The target is an HNH endonuclease from Bacillales, possibly just one domain of it: MSNLTKETFTKCINLLKQVAKQNELSELVISSKDVHKLVGGYPGKDHRMPVCCDAMYDAMSDKDEILEKPPKDKGASLKIKYYL

The starting binder is a nanobody: QVQLVESGGGLVQPGGSLRLSCAASGFTLIVAILYWVRQAPGKGPEWLSHMNLFEGPTKYTDSVKGRFTISRDNAKNTLYLQMNSLKPDDTAVYYCVAEIFLRGATDYWGQGTQVTVSS

The site is a largely hydrophobic patch formed by the target's helical Cys12, Leu15, Leu16, Val19, Ala20, Leu38 and Val39, with Leu25 and Leu28 nearby. It also includes the charged Asp34 and Lys37 and a loop carrying Gly40 and Gly41. Residues are numbered sequentially along each chain, not by an antibody scheme. Nothing here was tested at the bench, and all structures and binding effects are a model's predictions.

What happens when L53F and F101M are made together? The binder's Leu53, in CDR2, lies against target Cys12, Leu15 and Leu38, while Phe101, in CDR3, covers target Asp34 and Leu38. The candidate is predicted to bind more weakly than the start. Both new residues keep those partners, though binder Ile33 loses target Leu38, so the contacts explain little.

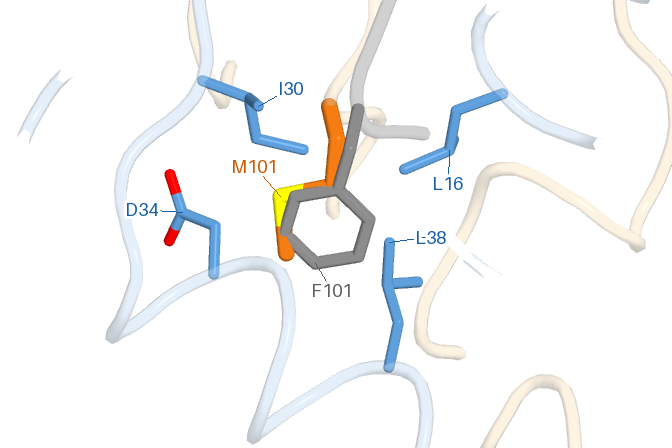
F101M beside target Leu16, Ile30, Asp34 and Leu38, with the old side chain gray, the new one orange and the target blue. Dashes in these pictures mark polar contacts in a single prediction; the text counts only contacts that most of the models share.

Can leucine, through F101L alone, stand in for the ring over target Asp34 and Leu38? Predicted affinity is far lower, and the model cannot place the binder reliably. Leucine is also hydrophobic, so the broad, flat shape of phenylalanine probably matters.

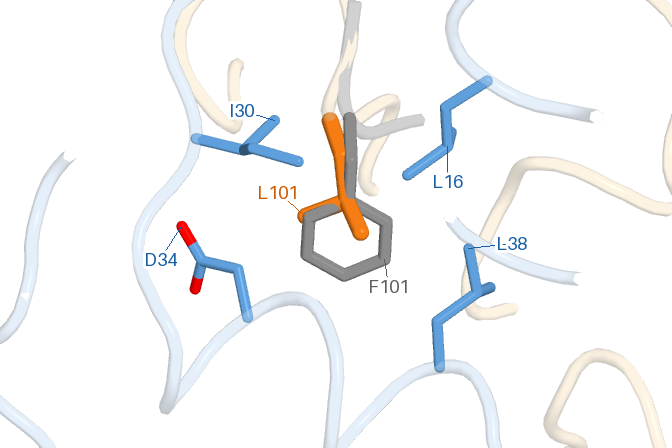
F101L with target Leu16, Ile30, Asp34 and Leu38.

How does E99W fare, given that Glu99 in CDR3 forms a salt bridge with target Lys37? The calculation strongly disfavors it and finds no dependable arrangement. Tryptophan removes the negative charge and adds bulk, either of which could be responsible.

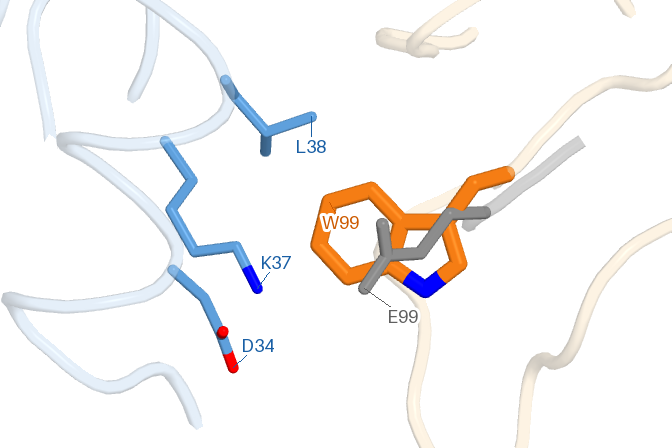
E99W with target Asp34, Lys37 and Leu38.

What about V31I with L102D? Val31 in CDR1 touches target Leu16 and Val19, and Leu102 in CDR3 touches target Val19 and Ala20. Predicted binding is sharply reduced, leaving no trustworthy complex. A carboxylate on a nonpolar surface is the likelier culprit, but the larger isoleucine may contribute.

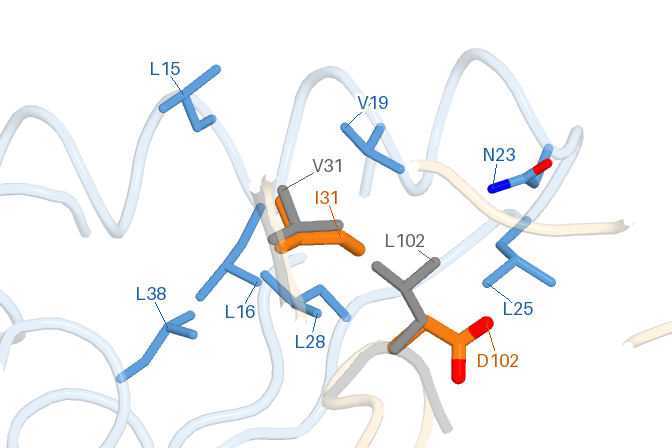
V31I and L102D with target Leu15, Leu16, Val19, Asn23, Leu25, Leu28 and Leu38.

Suppose E99W is paired with R103Y, replacing both the partner of target Lys37 and the CDR3 arginine resting on target Leu25? This candidate is predicted to bind far worse, with its placement unresolved. E99W did that alone, so little can be learned about the tyrosine.

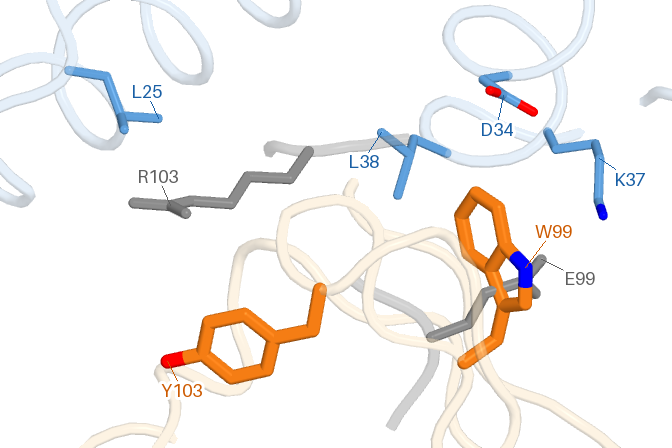
E99W and R103Y with target Leu25, Asp34, Lys37 and Leu38.

Where do Y35A and F101D lead? Tyr35 in CDR1 has no consistent contact with the target, whereas Phe101 meets target Asp34 and Leu38. Predicted affinity falls steeply, and no convincing binding mode emerges. Aspartate may be repelled by Asp34, and losing Tyr35 could also unsettle the binder's loops.

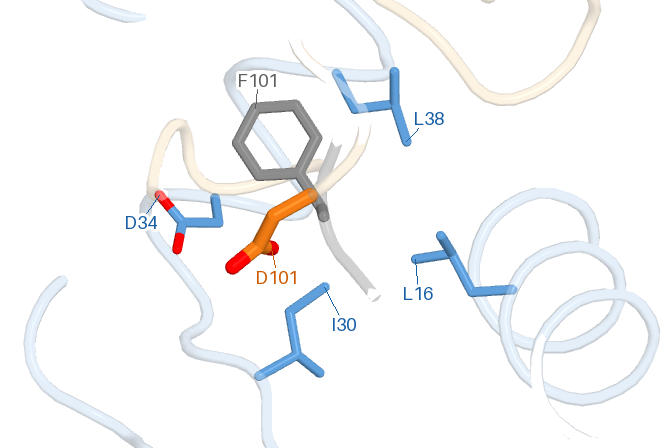
F101D laid onto the earlier design's pose, with target Leu16, Ile30, Asp34 and Leu38.

What does L53F do by itself, where leucine meets target Cys12, Leu15 and Leu38? Predicted binding is essentially unchanged, and the start remains the running best. The ring only grazes Leu38, and binder Asn52 loses target Gly40, so the contacts would not have foretold a tie. The result suggests that F101M caused the first candidate's decline.

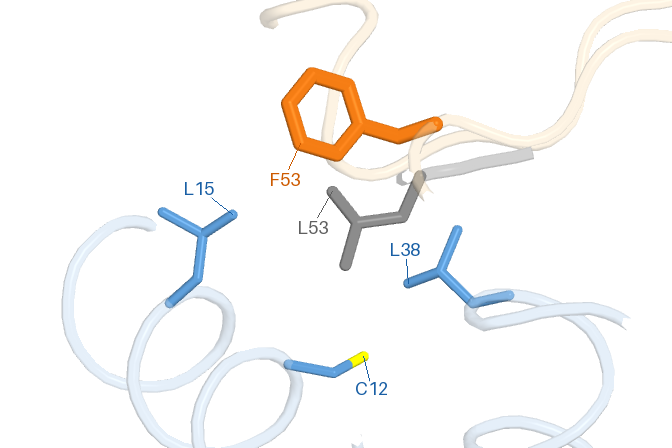
L53F with target Cys12, Leu15 and Leu38.

How do F101Y and R103G compare with the phenylalanine on target Asp34 and Leu38 and the arginine on target Leu25? The pair is disfavored by the calculation. Tyrosine keeps both contacts, while glycine gives up Leu25. That loss, a floppier loop or the added hydroxyl could each be the cost.

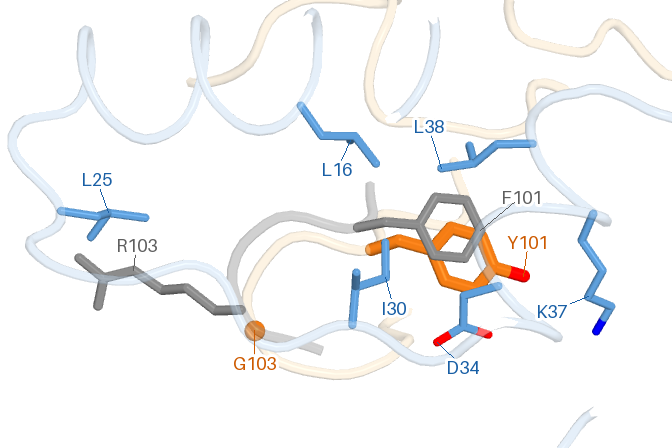
F101Y and R103G with target Leu16, Leu25, Ile30, Asp34, Lys37 and Leu38.

What follows from L102V, which shortens the side chain touching target Val19 and Ala20? The candidate is predicted to bind more tightly and becomes the running best. Valine keeps both partners and adds target Leu25 and Leu28, while binder Phe54 gains target Leu15. A compact hydrophobic residue seems to settle further into this corner.

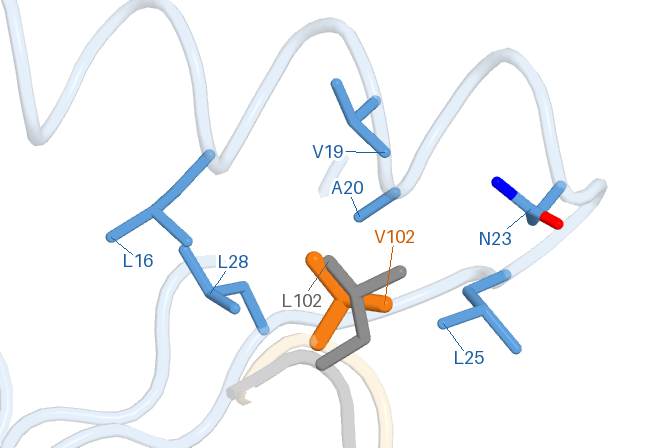
L102V with target Leu16, Val19, Ala20, Asn23, Leu25 and Leu28.

What do I30E and L53M bring? In the running best, Ile30 in CDR1 has no lasting target contact, and Leu53 meets target Cys12 and Leu38, with a backbone hydrogen bond to the latter. Predicted binding is improved, and both replacements are carried forward. Met53 keeps these contacts and reaches target Leu15, which binder Phe54 releases, while Glu30 brushes target Lys11. Methionine's flexibility may suit the patch, though neither replacement was tried alone.

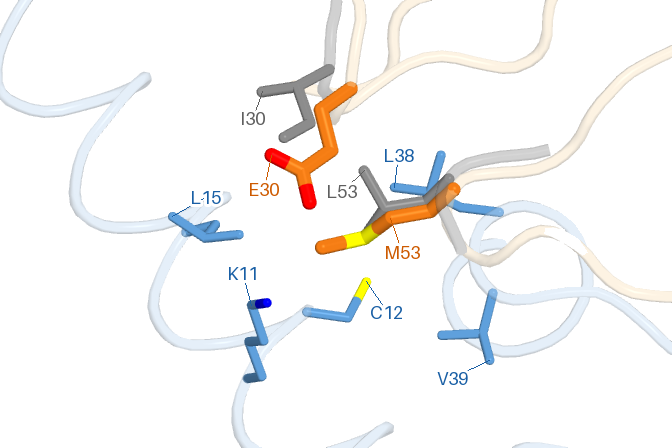
L53M and I30E with target Lys11, Cys12, Leu15, Leu38 and Val39.

Next, what of A32F with N52K? Ala32 in CDR1 skims target Leu38, and Asn52 in CDR2 hydrogen-bonds to the backbone of target Lys37 and lies against Gly40. Predicted affinity is much lower. Phe32 still only skims Leu38, and Lys52 loses the hydrogen bond, making just glancing contacts. A long, charged side chain probably fits poorly so close to the target's backbone, although the ring may share the blame.

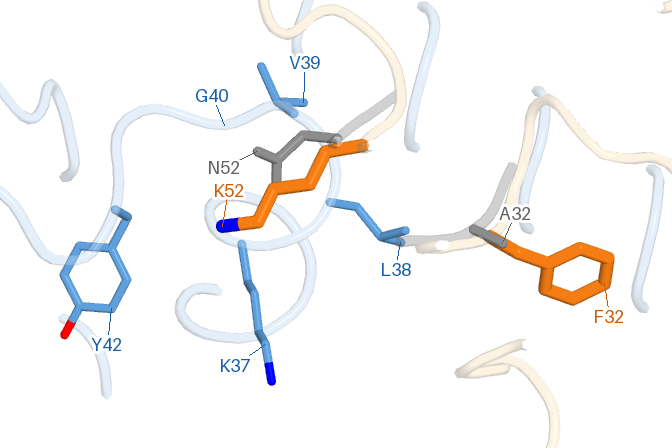
N52K and A32F with target Lys37, Leu38, Val39, Gly40 and Tyr42.

How does the interface respond to I33Q and F101Y? Ile33 in CDR1 sits against target Lys37 and Leu38, and Phe101 against target Asp34 and Leu38. The candidate is predicted to bind worse. Tyr101 adds target Ile30, and Gln33 hydrogen-bonds to the Lys37 backbone, but binder Asn52 loses its own bond there and Met53 loses target Leu15. The new bond may merely displace an existing one.

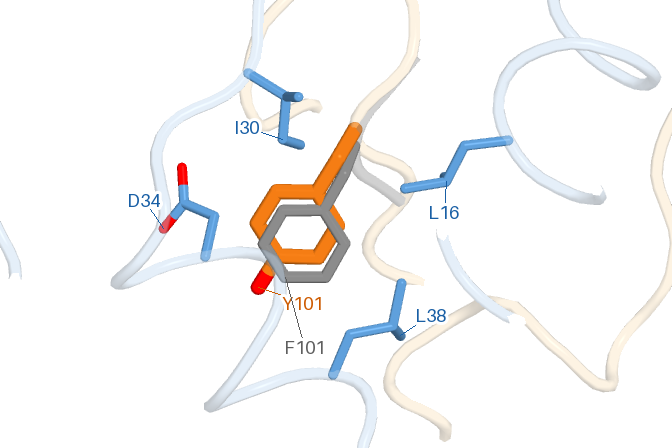
F101Y with target Leu16, Ile30, Asp34 and Leu38.

And if CDR2 takes N52G and F54D? Asn52 holds the backbone of target Lys37, and Phe54 lies across target Thr8, Lys11 and Val39. The calculation heavily disfavors the pair. Gly52 hardly reaches target Leu38, Asp54 trades the ring's contacts for a hydrogen bond to target Asn3, and binder Met53 loses target Leu15. An exposed polar bond likely cannot repay so much lost packing.

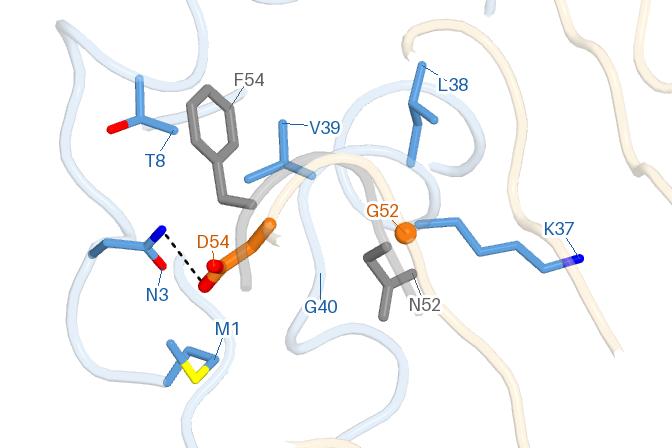
F54D and N52G with target Met1, Asn3, Thr8, Lys37, Leu38, Val39 and Gly40.

What comes of G26S and N52T? Gly26 in CDR1 makes no regular target contact, while Asn52 engages the target's Lys37 backbone and Gly40. Predicted affinity is higher, making this the running best. Thr52 stays on Gly40 and bonds to the backbone of target Val39, while binder Phe54 and Glu55 gain hydrogen bonds to the backbones of target Val39 and Gly41. Binder Phe27 picks up target Val19 as Val102 leaves it. Threonine may draw CDR2 closer, though Ser26, just reaching target Asn23, could also help.

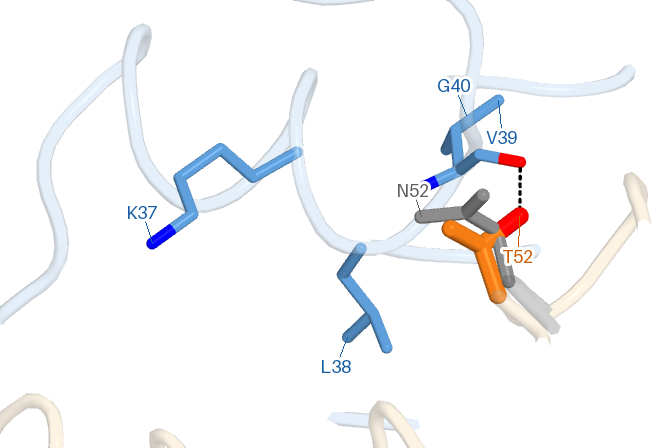
N52T with target Lys37, Leu38, Val39 and Gly40.

What is the effect of G56E with V102L? Gly56 in CDR2 has no settled target partner, and Val102 nestles among target Ala20, Leu25 and Leu28. Predicted binding is reduced. Leu102 touches target Val19, Ala20 and Asn23 but misses both leucines, consistent with the earlier preference for valine. Glu56 reaches target Gly40, yet the new hydrogen bonds from binder Phe54 and Glu55 vanish, so either replacement may hurt.

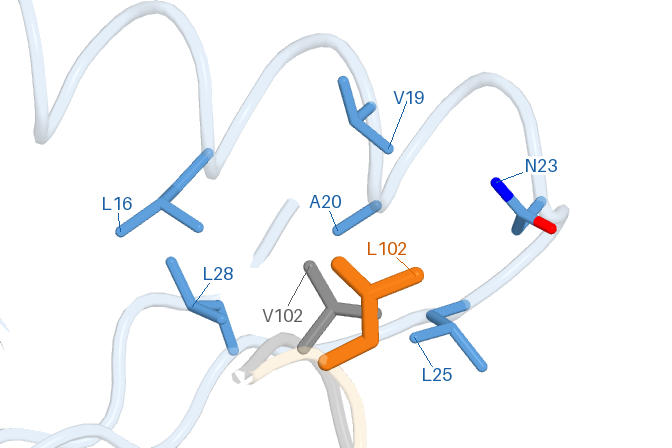
V102L with target Leu16, Val19, Ala20, Asn23, Leu25 and Leu28.

How does A32M alone affect things, where alanine lightly touches target Leu38? The candidate is predicted to bind more weakly. Methionine gets no better grip on Leu38, and despite gains in CDR1, binder Val102 loses target Leu25 and Leu28. Extra bulk here probably shifts the neighboring loops.

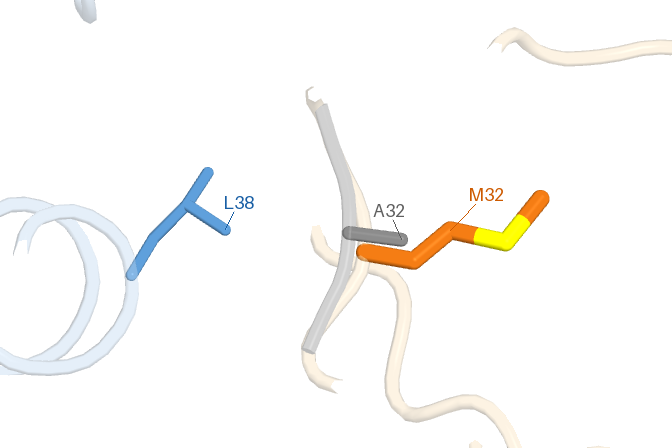
A32M with target Leu38.

Does charge reversal by E30K matter, with Glu30 now at the fringe of target Leu15? Predicted affinity is about level, and Glu30 stays. Lysine makes the same faint contact, suggesting that the sign of this charge counts for little.

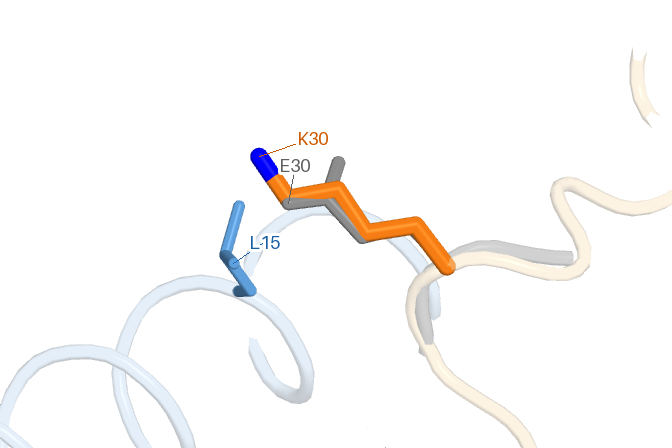
E30K with target Leu15.

The best design overall carries G26S, I30E, N52T, L53M and L102V. It is predicted to bind far better than the start, with a confidently modelled interface: QVQLVESGGGLVQPGGSLRLSCAASSFTLEVAILYWVRQAPGKGPEWLSHMTMFEGPTKYTDSVKGRFTISRDNAKNTLYLQMNSLKPDDTAVYYCVAEIFVRGATDYWGQGTQVTVSS

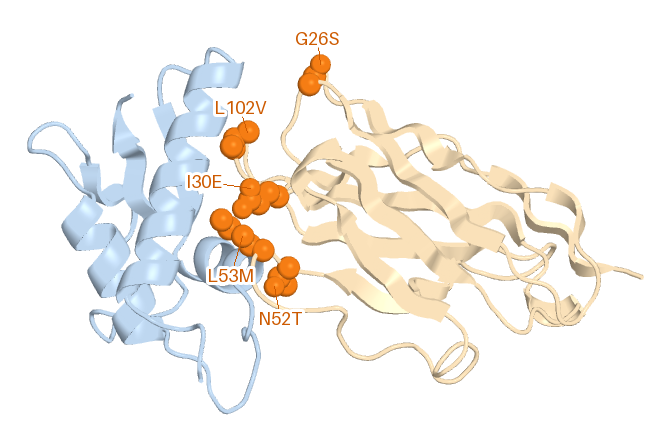
The whole final complex, with the target pale blue, the binder pale orange and side chains that differ from the start as orange spheres.

The predictions favor a binder that covers this target's hydrophobic patch with closely fitting side chains. In CDR3, that means phenylalanine at 101 over target Asp34 and Leu38, compact valine at 102 among target Ala20, Leu25 and Leu28, and glutamate at 99 facing target Lys37, with Arg103 retained on target Leu25. In CDR2, the favored combination is a small polar threonine at 52, methionine at 53 on target Cys12, Leu15 and Leu38, and phenylalanine at 54 on target Thr8 and Val39, secured by hydrogen bonds to the target's backbone from Leu38 to Gly41. CDR1 adds hydrophobic Phe27, Val31 and Ile33, while position 30 accepts either charge.

The calculations argue against bulk at binder position 32, tryptophan at 99 and leucine at 101. Aspartate at 54, 101 or 102 and lysine or glycine at 52 also look best avoided, though each was seen only alongside another replacement.